Scientist: Which surface of this Bacteroidota thioredoxin-like protein does the 94-residue minibinder cover?

The target: MIYSDYQQLFDQILSSPPVDDPYTDPTYWQYTKLNQVRMKRWDKQLILPKELAEAIKSLTSPQHWMIITEPWCGDAAHIIPFLIRLAALNELITYAIQLRDRPPFLINSYLTKGSKSIPKLVVRDQNGSDVFCWGPRPKAAQLLVDHLKASGLGQDDLSTALQQWYNQDKGVSMCQELLTYY

The starting binder: MTPEEYQQAKDRFDELDIEILRHIQRLNRVYQQKKAVPPGSRESRAAAAEMAQILAEKDALLAEFLEVLIAILSDDGSPEGVEEVRAIGRIFNQ

Predicted structure:
Amino acid sequence: MIYSDYQQLFDQILSSPPVDDPYTDPTYWQYTKLNQVRMKRWDKQLILPKELAEAIKSLTSPQHWMIITEPWCGDAAHIIPFLIRLAALNELITYAIQLRDRPPFLINSYLTKGSKSIPKLVVRDQNGSDVFCWGPRPKAAQLLVDHLKASGLGQDDLSTALQQWYNQDKGVSMCQELLTYY
Amino acid sequence: MTPEEYQQAKDRFDELDIEILRHIQRLNRVYQQKKAVPPGSRESRAAAAEMAQILAEKDALLAEFLEVLIAILSDDGSPEGVEEVRAIGRIFNQ
Repeated sequence: MIYSDYQQLFDQILSSPPVDDPYTDPTYWQYTKLNQVRMKRWDKQLILPKELAEAIKSLTSPQHWMIITEPWCGDAAHIIPFLIRLAALNELITYAIQLRDRPPFLINSYLTKGSKSIPKLVVRDQNGSDVFCWGPRPKAAQLLVDHLKASGLGQDDLSTALQQWYNQDKGVSMCQELLTYY
Repeated sequence: MTPEEYQQAKDRFDELDIEILRHIQRLNRVYQQKKAVPPGSRESRAAAAEMAQILAEKDALLAEFLEVLIAILSDDGSPEGVEEVRAIGRIFNQ
């Protein structure tokens, strides 16, 4: 699906009585609602680093960006808007958003230390071969989470610290990492 | 608004984001407790009442969250963005 379809999926989940898992769980529904507002903020306020923007604009060979996500994923709310804005900079870049838990279950080929961790970016060339993969988090975010977990913080406090980190980082770390592939 | 007021609105947005997240985390803890007891029990009804209270507090925070976002978007001169956020608010208030 394209980004407008993904945004409409949020509207469909949030406007209807939840009938499908995981949205029958009220906490997944509430995370999806929070993520919709987070994404609206980034759709308006995100800033792409000039070096990455110029590298993407200078691409001369086609790329296809496969983006694996779910509406309830908090990391994804801070990442997907940036990926979409970057893809829009060059007509040679096409993309598709896929849900982790729906066919074709592409995440099973792109596990992170054995887990179905999202979001995941898979970049393929015009022949369908993988050029690189990125995700689910910037290294700095993962180091923070690992450090705080080792210090004894519980899962709720880890999640809170991670969301504060995304709000402060503003996509800078992700874009610096992506730049290394261009 | 002034550059300082604009920065304060952005800071308030981030604060509300975290405050709403904390309410959802409380909701999850109470929901897991409710699932662990018999449906219709006294414990189940008490958990349901606590969940309703958490949601009411969260909805008040969400209303401010959307107003702060509208203020940020309005200062930027993006009427389409403002209308999108207002449409989100109308859906949730039905």

Colleague: A mostly helical face, with hydrophobic Leu34 and Val37 among basic Lys33, Arg38 and Arg41, beside a polar stretch from Asp156 to Asn167. Every structure and binding outcome here is predicted rather than measured.

Scientist: I'll name binder residues as mutations, and target residues as their contacts. Ile18→Tyr/Ile24→Ala/Leu69→Glu changes residues touching Gln163/Gln164, Gln30/Tyr31/Leu34 and Arg41, respectively. Is this candidate a weaker or stronger partner?

Colleague: Far weaker, the prediction suggests, with no reliable placement on the target. Shrinking binder Ile24 may remove important packing, though that mutation isn't isolated.

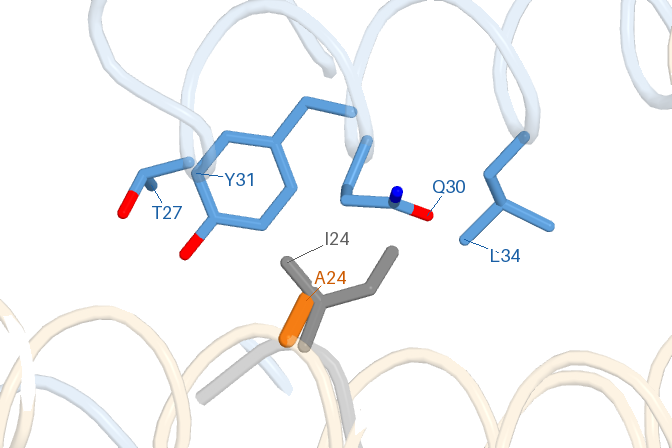
Ile24→Ala near target Gln30, Tyr31 and Leu34, with the old side chain gray, the new orange and target residues blue. Throughout, dashed lines are the polar contacts of just the one model drawn; some don't hold up in repeat predictions, and the text doesn't count them.

Scientist: Would Leu27→Asp/Leu66→Phe/Phe92→Leu help or hurt? The originals touch Thr27, Val37 and Trp29/Lys33.

Colleague: Hurt, as modelled. Binder Asp27 hydrogen-bonds to Gln30, but Phe66 makes no lasting contact, and Leu92 keeps Lys33 while losing Trp29. Thinner hydrophobic packing may be responsible.

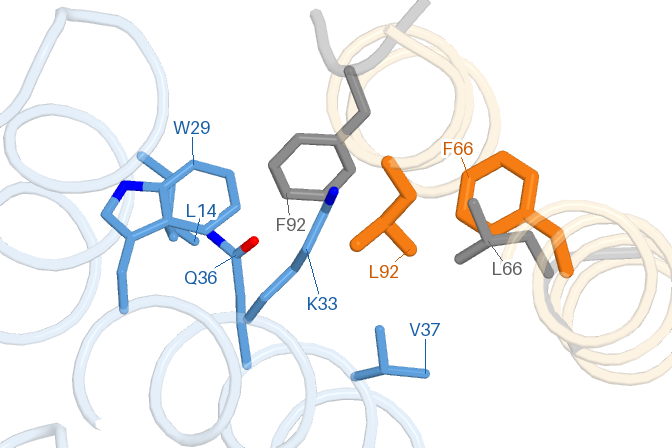
Phe92→Leu and Leu66→Phe near target Trp29, Lys33 and Val37.

Scientist: Binder Tyr6 grazes Gln45, Arg22 grazes Thr160, and Leu69 rests against Arg41. How is binding after Tyr6→Trp/Arg22→Leu/Leu69→Ile?

Colleague: Probably poorer, by prediction. Binder Ile69 shifts to Val37, Trp6 finds no stable partner, and the third helix loses contacts, including Glu84's salt bridge to target Lys40. Those losses may explain it.

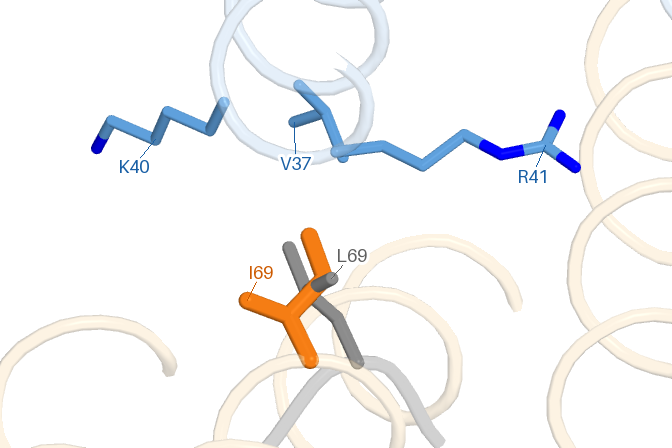
Leu69→Ile near target Val37, Lys40 and Arg41.

Scientist: Ile20→Pro/Leu62→His replaces residues lying against Leu34 and Lys33. Weaker or stronger?

Colleague: Much weaker, it appears from the model. Binder Pro20 still meets Leu34, but His62 disengages and Lys58 loses Gln30. Proline lacks a backbone hydrogen-bond donor, so it could distort the first helix.

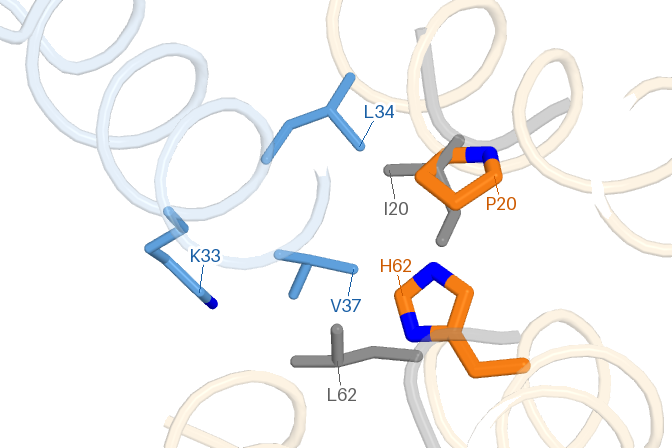
Ile20→Pro and Leu62→His near target Lys33, Leu34 and Val37.

Scientist: Binder Asp17 salt-bridges Arg38 and hydrogen-bonds to Asn167, Ile24 touches Gln30/Tyr31/Leu34, and Leu55 touches Gln30. Would Asp17→Trp/Ile24→Ser/Leu55→Gln help or hurt?

Colleague: It is predicted to hurt badly, and no dependable bound arrangement emerges. Removing a charge pair and two hydrophobic side chains together is plausibly too costly.

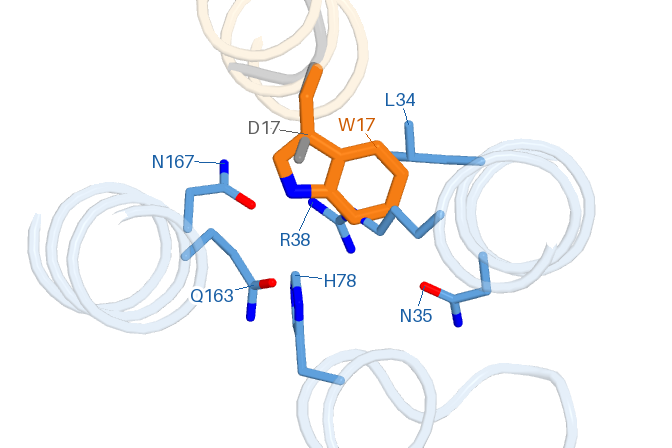
Asp17→Trp, laid onto the parent's pose, near target Arg38, Gln163 and Asn167.

Scientist: Binder Lys10 brushes Gln45, Tyr31 covers Asp25/Pro26, and Leu62 meets Lys33. After Lys10→Gln/Tyr31→Asn/Leu62→Phe, how well does it bind?

Colleague: Probably better, the prediction says, so this becomes the parent for subsequent candidates. Binder Gln10 hydrogen-bonds to Arg41 and Gln45, Phe62 spans Lys33 and Val37, and Asn31 only skims Asp25/Pro26. Added bonding and packing may both contribute, but no single mutation can be credited.

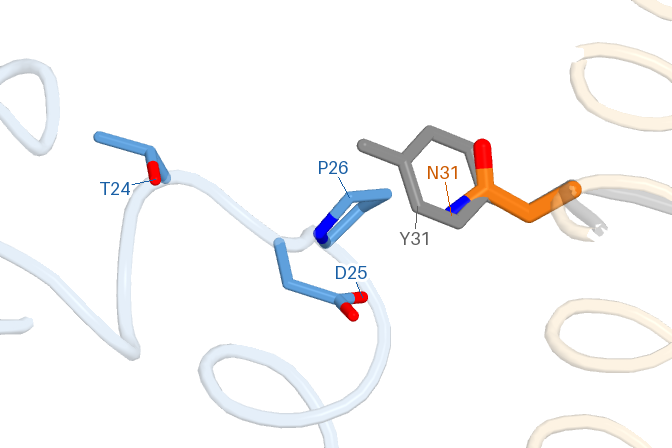
Tyr31→Asn near target Thr24, Asp25 and Pro26.

Scientist: Binder Lys58 hydrogen-bonds to Gln30 but sits near target Lys33, while Phe65 covers Leu34/Val37. Is Lys58→Leu/Phe65→Met a weaker or stronger partner?

Colleague: Stronger, as computed, and it becomes the parent. Binder Leu58 lies against Gln30, Met65 keeps both hydrophobic contacts, Phe62 reaches Leu34, and Asp59 gains a salt bridge to Lys33. Removing a neighbouring positive charge may free that target lysine to pair.

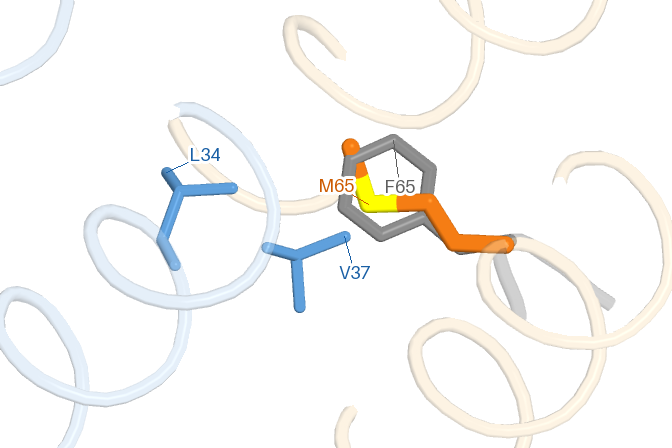
Phe65→Met near target Leu34 and Val37.

Scientist: Would Ala9→Leu/Gln25→Leu/Ser74→Ala help or hurt? Of these, only Gln25 engages the target, hydrogen-bonding to Asp156's backbone.

Colleague: Neither, really, in the prediction, so the parent stays. Binder Leu25 still touches Asp156 without the hydrogen bond, suggesting that bond adds little.

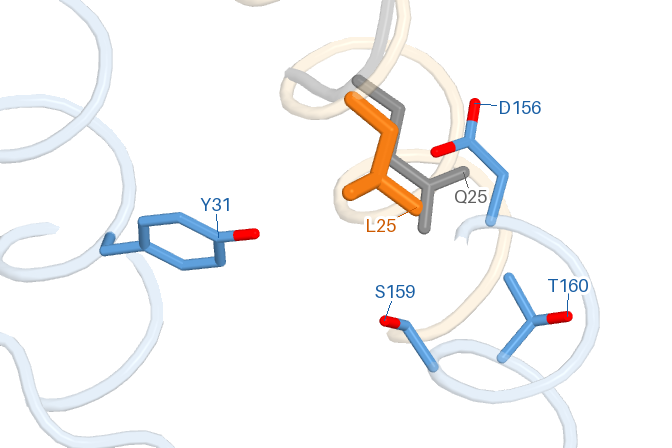
Gln25→Leu near target Asp156, Ser159 and Thr160.

Scientist: Binder Gln10 hydrogen-bonds to Gln45, Arg22 now salt-bridges Asp157, and Ile91 touches Asp11/Leu14. How is binding after Gln10→His/Arg22→Asn/Ile91→His?

Colleague: Expected to be about as before. Binder His10 keeps the Gln45 bond, Asn22 hydrogen-bonds to Thr160, and His91 to Ser15. These polar contacts may offset the lost salt bridge.

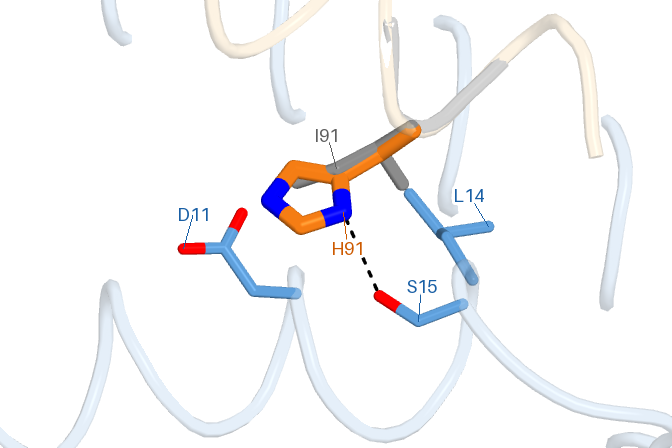
Ile91→His near target Asp11, Leu14 and Ser15.

Scientist: Ile18→His/Arg22→Leu/Gln94→Leu changes residues touching Gln163/Gln164, Asp157/Thr160 and, faintly, Ser15. Weaker or stronger?

Colleague: Apparently neither, as modelled. Binder His18 meets Thr160 and hydrogen-bonds to Gln164, while Leu22 forfeits the salt bridge and Asp17 loses its Asn167 bond. This polar patch seems to accept alternative partners.

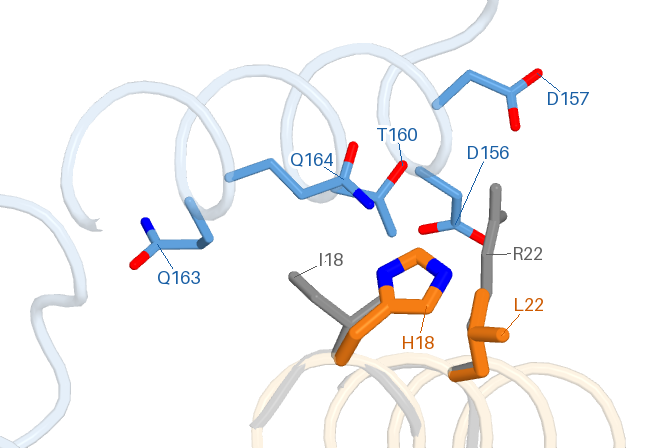
Ile18→His and Arg22→Leu near target Asp157, Thr160 and Gln164.

Scientist: Would Arg22→Glu/Leu69→Glu help or hurt, given their present contacts with Asp157/Thr160 and Arg41?

Colleague: Neither, by prediction. Binder Glu22 only grazes Thr160, and Glu69 still leans on Arg41, whose positive charge may accommodate it. That suggests the earlier collapse involving Leu69→Glu owes more to its companion mutations, though the parent differs.

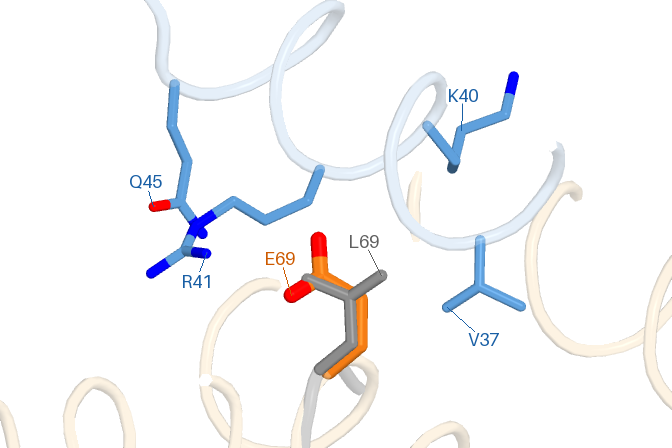
Leu69→Glu near target Val37, Lys40 and Arg41.

Scientist: Gln10→Glu/Phe62→Leu/Ile88→Met alters contacts with Gln45, Lys33/Leu34/Val37 and Gln36/Lys40. How well does this candidate bind?

Colleague: Probably about as well as the parent, the model indicates. Binder Leu62 keeps only Lys33, and Asp59 loses its salt bridge, but Glu10 pairs with Arg41 and Met88 reaches Val37. Either those gains compensate or the phenylalanine matters less than its contacts suggest.

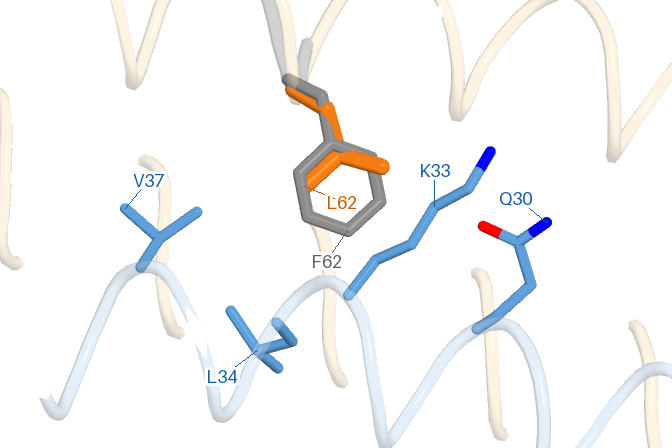
Phe62→Leu near target Lys33, Leu34 and Val37.

Scientist: Binder Gln25 bonds to Asp156's backbone, and Leu58 touches Gln30. Is Gln25→Glu/Leu58→Thr weaker or stronger?

Colleague: Apparently neither, as computed. Binder Glu25 sits near the like-charged Asp156 but hydrogen-bonds to Ser159, and Thr58 scarcely reaches Gln30. At position 58, being rid of lysine may matter more than having leucine.

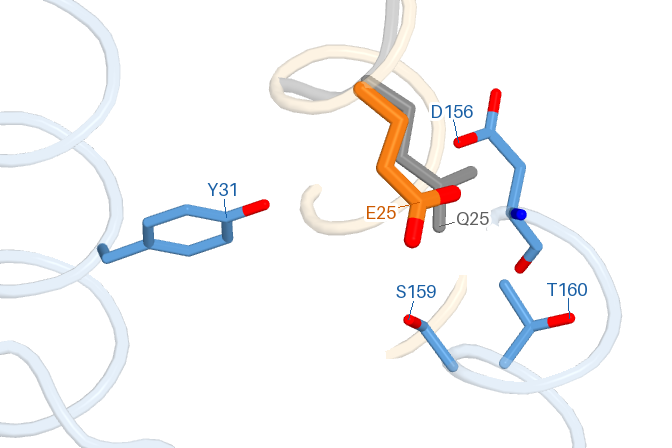
Gln25→Glu near target Asp156, Ser159 and Thr160.

Scientist: Would Gln25→Leu/Asn93→Phe help or hurt? It replaces that same Asp156 partner and a residue with no lasting contact.

Colleague: Neither is predicted. Binder Leu25 again rests against Asp156, and Phe93 stays unengaged, so its ring presumably adds nothing to the interface.

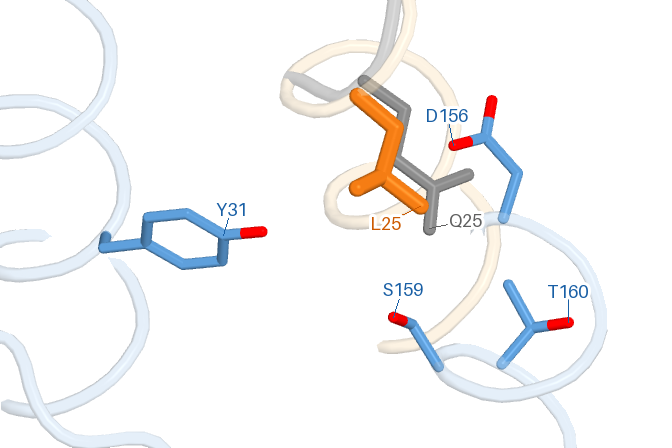
Gln25→Leu near target Tyr31, Asp156 and Ser159.

Scientist: Gln10→Glu/Arg22→Lys/Gln94→Tyr changes residues that bond to Gln45, pair with Asp157 and brush Ser15. How is binding afterwards?

Colleague: Expected to be much the same. Binder Glu10 keeps the Gln45 bond, Lys22 doesn't retain the salt bridge, and Tyr94 hydrogen-bonds to Lys33. The pairing with target Asp157 again looks dispensable.

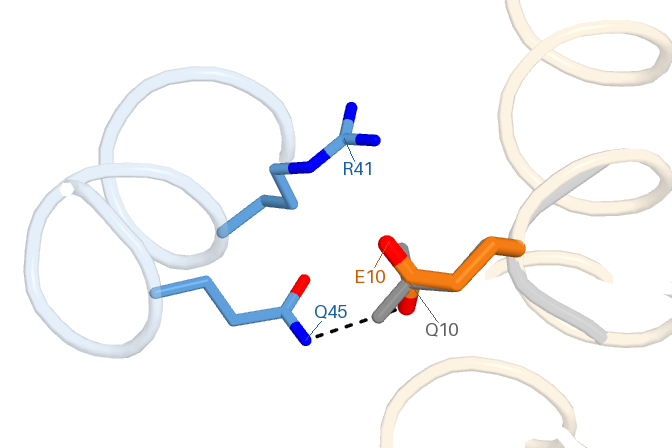
Gln10→Glu near target Arg41 and Gln45.

Scientist: Binder Asp14 and Asp17 salt-bridge Arg41 and Arg38, while Asn31 skims Asp25/Pro26. Is Asp14→Tyr/Asp17→Tyr/Asn31→Tyr a weaker or stronger partner?

Colleague: Weaker, the prediction suggests. Binder Tyr14 hydrogen-bonds to Lys170, Tyr17 to His78 and Gln163, and Tyr31 covers Asp25/Pro26 again. Both salt bridges vanish, however, and the new contacts probably cannot replace them.

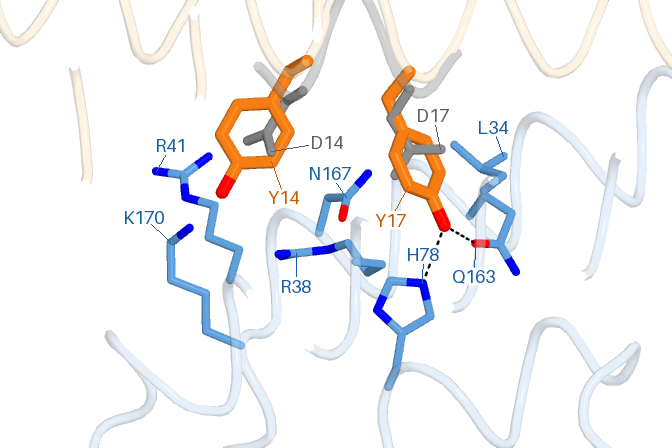
Asp17→Tyr and Asp14→Tyr near target Arg38, Arg41, His78 and Lys170.

Scientist: Which design comes out best?

Colleague: The one carrying Lys10→Gln/Tyr31→Asn/Lys58→Leu/Leu62→Phe/Phe65→Met, predicted to bind far better than the start.

Its sequence: MTPEEYQQAQDRFDELDIEILRHIQRLNRVNQQKKAVPPGSRESRAAAAEMAQILAELDALFAEMLEVLIAILSDDGSPEGVEEVRAIGRIFNQ

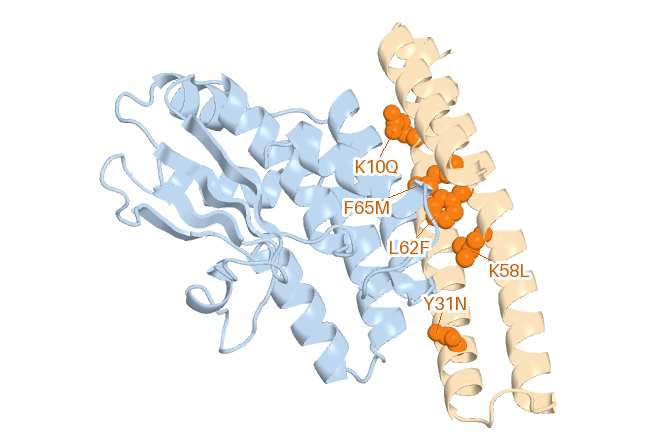
The whole final complex, with the target pale blue, the binder pale orange and side chains differing from the start as orange spheres.

Scientist: What does this target want from a binder?

Colleague: The predictions favor hydrophobic side chains at binder positions 13, 20, 24, 62, 65, 66 and 92, around target Leu34 and Val37, and aspartates at 14 and 17 facing target Arg41 and Arg38. They also favor a neutral or acidic hydrogen-bonding residue at 10, and an uncharged one at 58, near target Lys33. Binder positions 18, 22 and 25 appear to accept varied chemistry.

Since the mutations come in groups, the cautions are inferences too: avoid proline within the first helix, small side chains at 24, thinner packing at 66 and 92, and aromatic rings in place of the two aspartates.